Interviewer: The target is ribosome-binding factor A: MTYQRYQRVSSLILAELNRILLKQLEFPAALVTMTSVEVQKDLDFAVVKVSVIPDSKEAEALKILRANRRQLQHLLLKKLNIKPMPEIRFEIDKGLAKAAEVEKVFIDIEKKEDAG

The starting nanobody is: EVQLVESGGGVVQPGGSLRLSCAASGFTVEDERMYWYRQAAGIERELIASINALNNIKYVDSVKGRFTISRDNSENTMYLQMNSLRAEDTGLYYCARRVVLPGARGFSSDSVSDYWGQGTLVTVSS

Here is the predicted structure of the unmutated complex.
């Protein structure tokens, strides 16, 4: 598989997963974002990096995502029609923890009607 | 144009059953996160059940084991089967669709329920 096809598949999965997250799932008291997808050789696996704010909610967020993995897999296949569809796996994105912490502060300000 | 029409309410004795329907137009129920709410007189709406496009189903504790949410995708309709009804289940029942506000990035407070119908009245009395 060419480099451009790996990039295209990763981008499609990333965009669709973030759309599904916003519409279908709820993460109590947490901001959860898929930050990257790396498709492995021959489309066997796709590693999805996940940013969770605050860090204390990381385990709960992963539990929710992993409990839905098979149904997320099915919905991705239905929406993207990529064959074979890589098996998605979720990992925490440790490299973006600080950036996500800044973003959480911004969202909290925007959300708090008590400041306005 | 999005519309939701609730039906199937009525008067029933305690321990009885009703099936509510939520007929949708302007969108596909299978693709949405859908909710049932109820509202007793003088009380705020209570979320009682939800179903999403991943087939996750959730209930509030007071209805678990008695109520069942389902959908028929060929009819574009969501249902609420209500068994073992109690006086405290009396109220106006609504269906709704989750709407995510533009610019939201997964913070749960950035979403709203939308497209409420007129509701269907359930009265449980002896």
């Amino acid at each position: 598989m060419t480099y451009q096809r790996y990039q295209r598949v990763s981008s499609l999965i990333l965009a669709e997963l973030n759309r599904i997250l916003l519409k279908q799932l709820e993460f109590p008291a947490a901001l959860v974002t898929m930050t990257s997808v790396e498709v492995q050789k021959d489309l066997d696996f796709a590693v999805v990096k996940v940013s969770v704010i605050p860090d204390s909610k990381e385990a709960e967020a992963l539990k929710i995502l992993r409990a839905n993995r098979r149904q997320l897999q099915h919905l991705l296949l239905k929406k993207l029609n990529i064959k074979p569809m890589p098996e998605i796996r979720f990992e925490i994105d440790k490299g973006l923890a600080k950036a996500a912490e800044v973003e959480k502060v911004f969202i909290d300000i925007e959300k708090k009607e008590d400041a306005g | 144009e999005v519309q939701l029409v609730e039906s199937g309410g009525g008067v029933v004795q305690p321990g009885g059953s009703l099936r509510l329907s939520c007929a949708a137009s302007g969108f596909t129920v299978e693709d949405e996160r859908m909710y049932w709410y109820r509202q007793a007189a003088g009380i705020e709406r209570e979320l009682i059940a939800s179903i999403n496009a991943l087939n996750n189903i959730k209930y509030v504790d007071s209805v678990k084991g008695r109520f069942t949410i389902s959908r028929d995708n060929s009819e574009n309709t969501m249902y609420l089967q209500m068994n073992s009804l109690r006086a405290e289940d009396t109220g106006l029942y609504y269906c709704a669709r989750r709407v995510v506000l533009p610019g939201a990035r997964g913070f749960s407070s950035d979403s709203v329920s939308d497209y409420w119908g007129q509701g269907t009245l359930v009265t449980v009395s002896s």

Designer: All structures and binding outcomes here are predictions, with no measurements behind them.

Interviewer: Numbering each chain sequentially, the first step mutates the binder with E32->R, R33->H and L54->Y. E32 and R33 form salt bridges with target K23 and E26, while L54 nestles among target residues including L25, L72 and L75. Does this strengthen the binder's hold?

Designer: No, predicted binding gets far weaker, and no reliable pose emerges. Arginine may repel target K23, and tyrosine may crowd the leucine patch.

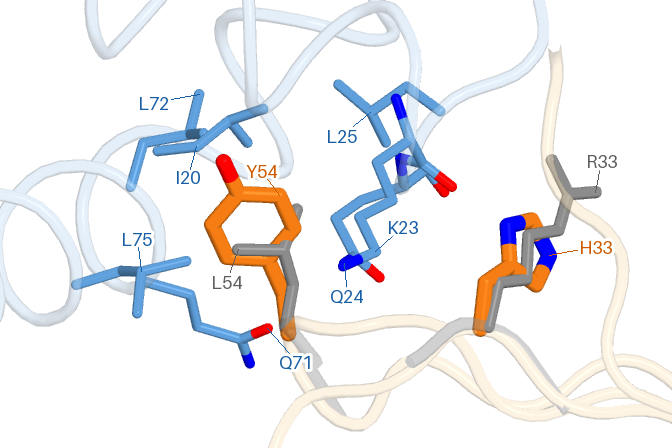
R33->H and L54->Y overlaid near target Q24, L25 and L72, with old side chains gray, new ones orange and target residues blue. In every panel, a dashed line is a polar contact in that particular model; the text counts only contacts that most of the models share.

Interviewer: Next come E32->Q, N52->S and A53->Q. E32 pairs with target K23, while N52 and A53 hydrogen-bond with target Q24. What happens to affinity?

Designer: It is predicted to fall sharply, leaving the pose uncertain. Glutamine lacks E32's charge and may be too large to replace A53.

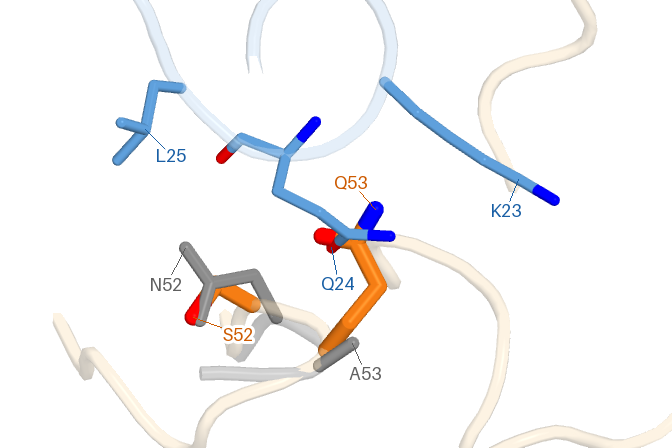
A53->Q and N52->S near target K23, Q24 and L25.

Interviewer: Would binding be better or worse after S108->H and S109->E, at CDR3 serines with no steady target contact?

Designer: Neither, it is expected to be similar, so the starting design stays. The histidine only grazes target E26, and the glutamate finds no lasting partner.

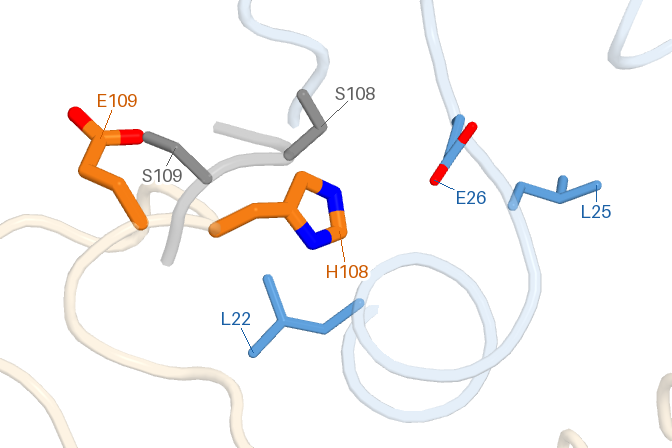
S108->H and S109->E near target L22, L25 and E26.

Interviewer: E32->Y replaces the partner of target K23, and N55->S a residue that brushes target Q71. Do they tighten the hold?

Designer: No, modelled binding is much weaker, with no dependable pose. The lost salt bridge seems a likelier cause than the faint N55 contact.

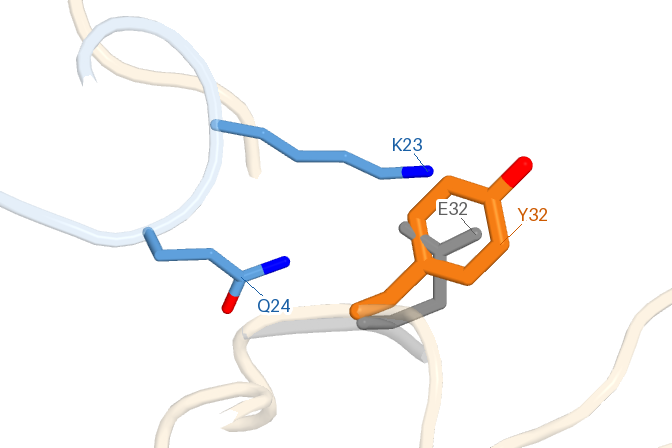
E32->Y beside target K23 and Q24.

Interviewer: Take E32->G, R105->F and S109->G. E32 bridges to target K23, R105 skims target L22, L31 and V32, and S109 has no steady partner. What do they do to affinity?

Designer: They lower it greatly in the prediction, and the binder cannot be placed reliably. Glycine at 32 removes the charge and may loosen CDR1.

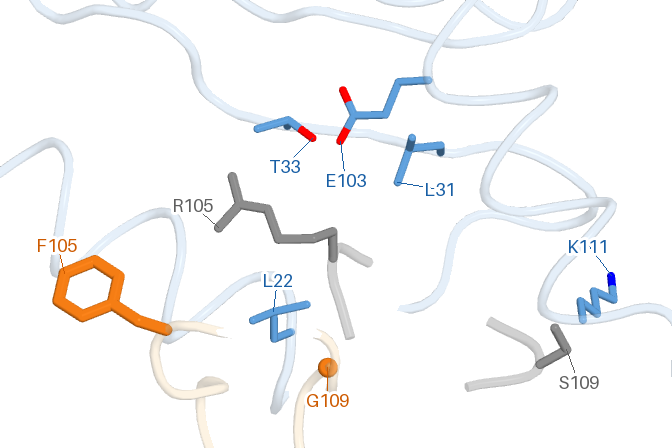
R105->F and S109->G near target L22, L31 and T33.

Interviewer: D31 hydrogen-bonds through its backbone to target Q24, E32 pairs with target K23, and A104 grazes target L22. Better or worse after D31->Y, E32->S and A104->F?

Designer: Far worse, by prediction, with no clear pose. Losing E32 is again a suspect, though either new ring could contribute.

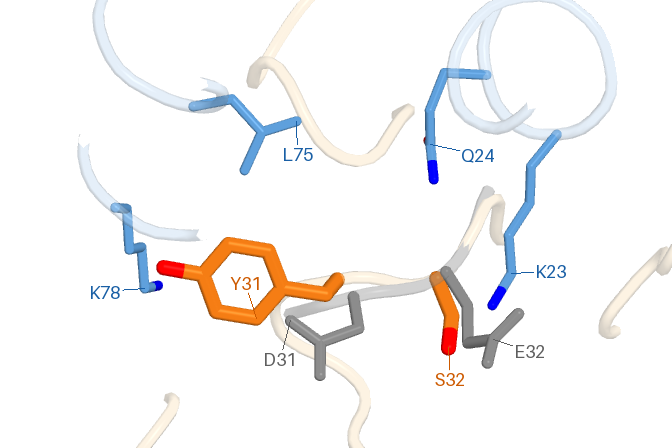
D31->Y and E32->S near target K23, Q24 and L75.

Interviewer: Do E30->R, E32->R and S109->Y strengthen binding? The glutamates pair with target K78 and K23, while the serine lacks a stable contact.

Designer: No, computed binding weakens severely and the pose is unresolved. Putting positive charges opposite both lysines probably turns attraction into repulsion.

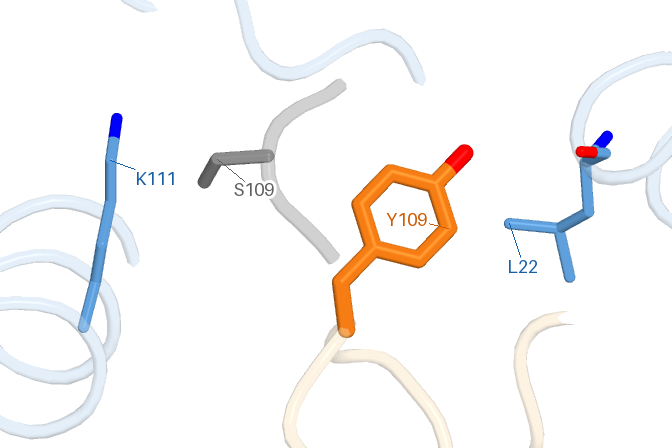
S109->Y with target L22 and K111.

Interviewer: A53 rests against target Q24, L54 in the target's leucine patch, and F107 on target A30 and L31. How do A53->Y, L54->T and F107->I affect affinity?

Designer: Predicted affinity drops steeply, without a trustworthy pose. Tyrosine may overfill the alanine's space, while threonine offers the patch less hydrophobic surface.

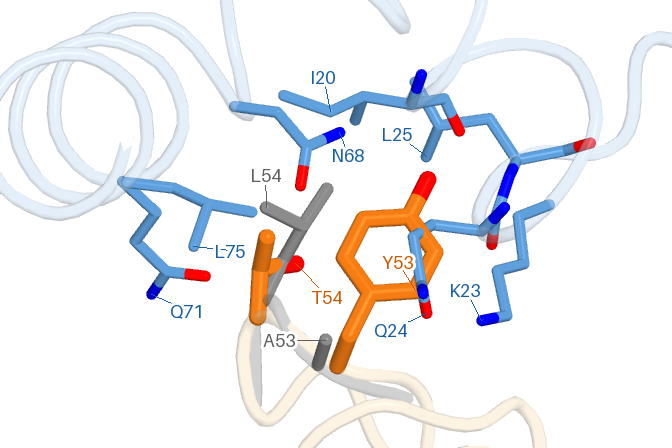
L54->T and A53->Y near target Q24, L25 and L75.

Interviewer: Now A53->Q, N56->H and A104->M. The old residues respectively lie against target Q24, hydrogen-bond to target N68 and brush target L22. Better or worse?

Designer: Much worse, the prediction suggests, and no pose is convincing. Crowding at 53 or losing the bond to target N68 could explain it.

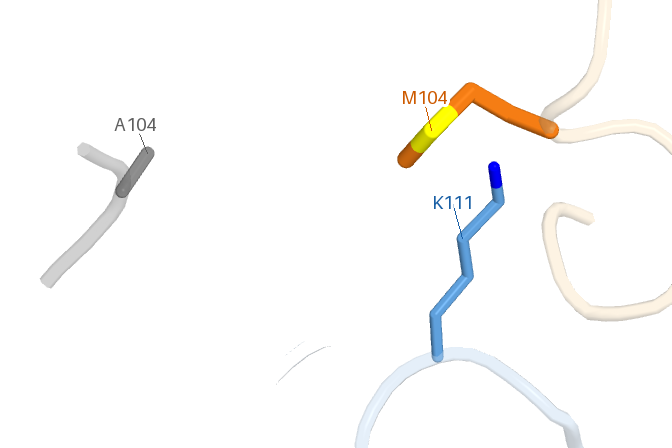
A104->M with target K111.

Interviewer: R33 contacts target Q24 and E26, N52 bonds to the backbone of that Q24, and N55 skims target Q71. Do R33->Y, N52->H and N55->Y improve the grip?

Designer: No, it is predicted to be far weaker, with no settled pose. The added rings may crowd the area around target Q24, but their effects cannot be separated.

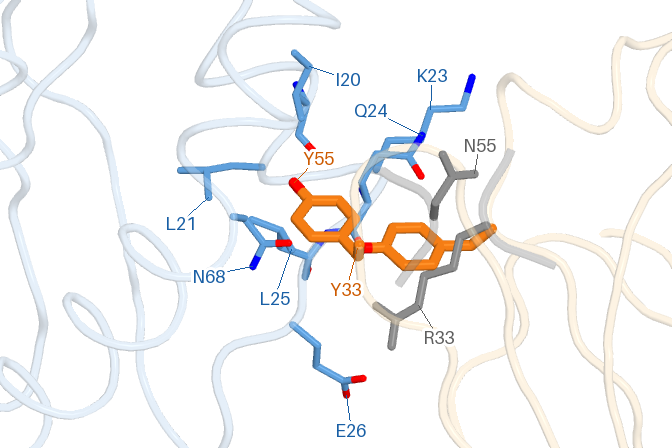
R33->Y and N55->Y near target Q24, E26 and N68.

Interviewer: What do R98->E and S108->A do to affinity? R98 forms a salt bridge with target E26, and S108 has no regular partner.

Designer: They cut predicted affinity heavily and leave the placement uncertain. The new glutamate probably repels target E26.

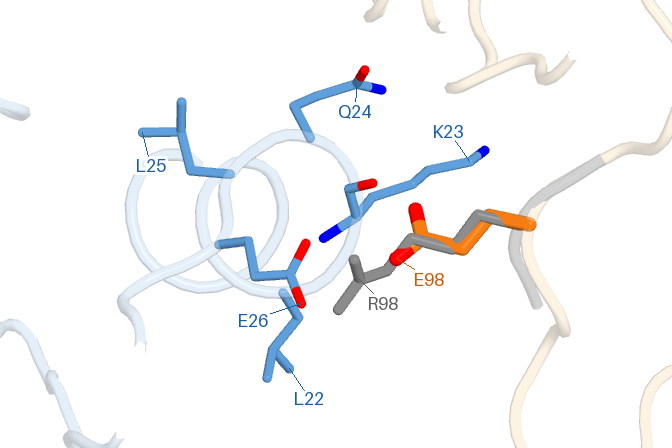
R98->E near target L22, K23 and E26.

Interviewer: R33->G and A53->L change residues that lean on target Q24, with R33 also reaching target E26. Would binding be better or worse?

Designer: Far worse, as modelled, and without a credible pose. Glycine gives up the side-chain contacts, and leucine may be too bulky at 53.

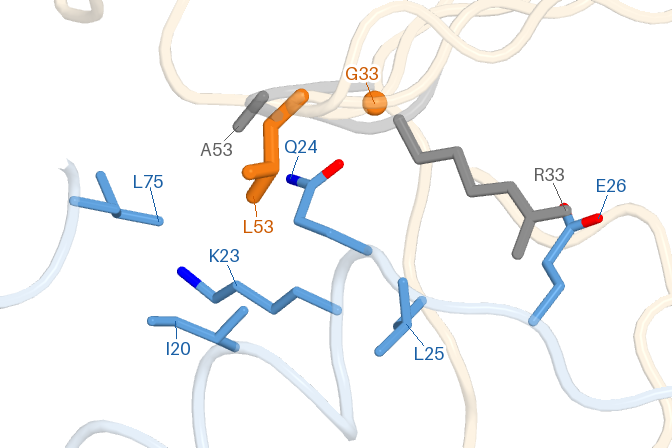
R33->G and A53->L near target Q24, E26 and L75.

Interviewer: Consider D31->W, R33->Y and F107->Y. D31's backbone bonds to target Q24, R33 meets target Q24 and E26, and F107 covers target A30 and L31. Do they strengthen the hold?

Designer: Yes, predicted binding strengthens, and this becomes the best design so far. W31 keeps the backbone bond and adds packing against target L75 and K79. Y33 still rests on target Q24 without the salt bridge, and Y107 keeps the phenylalanine's contacts. Tryptophan's broad face on the helix plausibly helps, though it is not isolated. R33->Y also appeared in an earlier setback, which now points toward its companions there, N52->H and N55->Y.

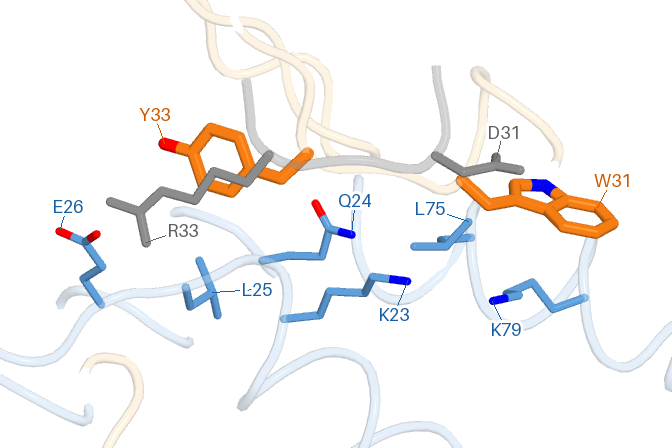
D31->W and R33->Y near target Q24, E26, L75 and K79.

Interviewer: On that design, what do R98->T and Y107->D do to affinity? R98 pairs with target E26, and Y107 lies on target A30 and L31.

Designer: Computed affinity plunges, with no reliable pose. Threonine cannot make the salt bridge, and aspartate probably suits the nonpolar surface poorly.

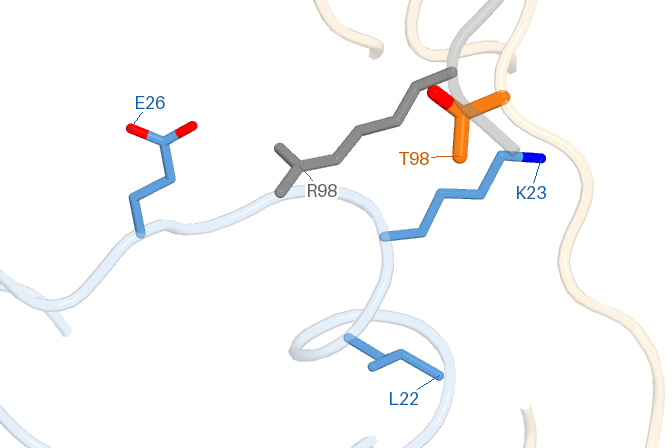
R98->T near target L22, K23 and E26.

Interviewer: W31 lies against target L75 and K79, and both it and A53 make backbone bonds to target Q24. Better or worse after W31->Y and A53->Q?

Designer: Much worse is the prediction, and the pose is unclear. Tyrosine may cover less of the helix, and every step enlarging A53 has fared badly.

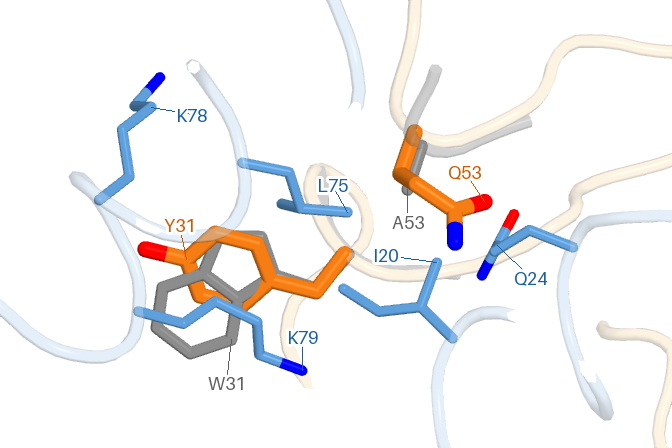
W31->Y and A53->Q near target Q24, L75 and K79.

Interviewer: R105 only brushes target L31, and D114 has no steady target contact. Do R105->I and D114->L strengthen binding?

Designer: Yes, predicted binding is far stronger, making this the best design so far. I105 merely grazes target T33, and L114 has no lasting contact. Elsewhere, binder Y33 gains packing and a hydrogen bond with target E26, binder R98 bonds to the backbone of target L22, and binder Y107 leaves target L31. The mutated residues' own contacts don't explain the gain; CDR3 may settle differently.

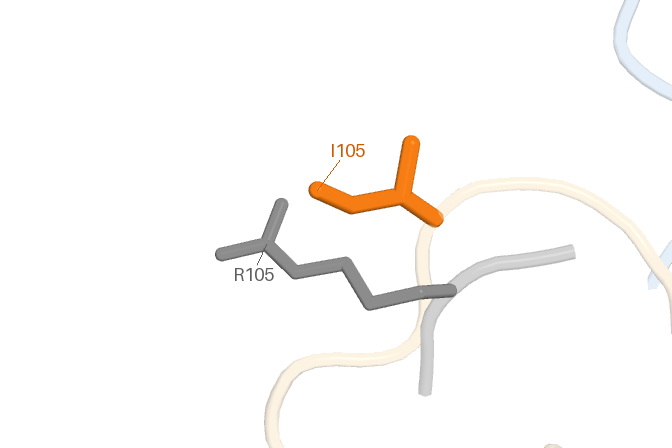
R105->I in close-up on the binder.

Interviewer: With those kept, N56 hydrogen-bonds to target N68. Y107 now sits against target L21, E26 and F27, and pairs backbones with target V32. Better or worse after N56->F and Y107->F?

Designer: Far worse, according to the prediction. F56 touches target N68 and Q71 but loses the hydrogen bond, while F107 keeps the tyrosine's contacts and adds target L25. Binder Y33 and L54 lose their packing against target E26 and L25, respectively. Since phenylalanine at 107 was tolerated at the start, N56->F seems the likelier cause.

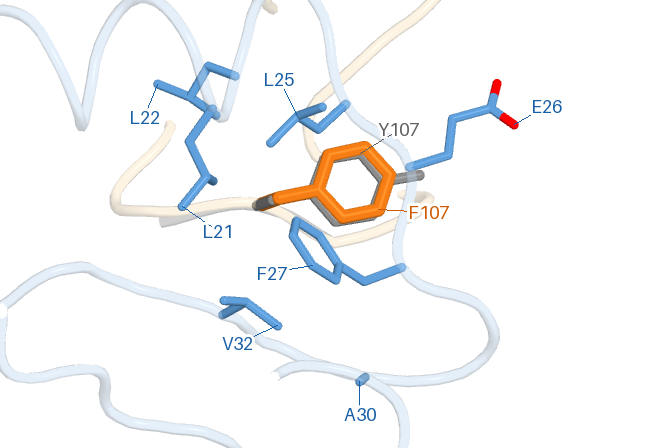
Y107->F near target L21, L25, E26, F27 and V32.

Interviewer: Which design is best overall?

Designer: The one carrying D31->W, R33->Y, R105->I, F107->Y and D114->L, predicted to bind far better than the start: EVQLVESGGGVVQPGGSLRLSCAASGFTVEWEYMYWYRQAAGIERELIASINALNNIKYVDSVKGRFTISRDNSENTMYLQMNSLRAEDTGLYYCARRVVLPGAIGYSSDSVSLYWGQGTLVTVSS

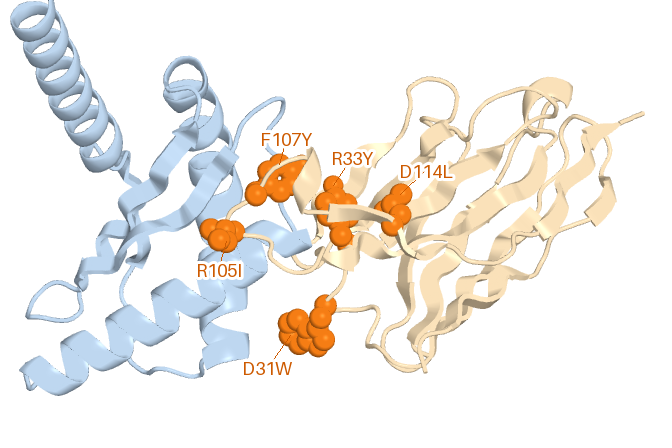
The final complex, with the target pale blue, the binder pale orange and mutated side chains as orange spheres.

Interviewer: What does this target want from a binder?

Designer: The predictions favor matched charges: binder E30 and E32 opposite target K78 and K23, and binder K58 and R98 opposite target E26. They favor hydrophobic cover for the target's helices, with binder W31 and L54 around target L75, and binder V100 and A104 on target L22. Tyrosines suit binder 33, against target Q24 and E26, and binder 107, against target L21 and F27.

In CDR2, they favor a small A53, with N52 and N56 supplying hydrogen bonds to target Q24 and N68. In CDR3, they favor I105 and L114 together, despite little direct contact.

They argue against removing the charge at binder 32 or 98, enlarging 53, or putting a ring at 56. Those mutations always came with others, so each warning is an inference from a recurring pattern.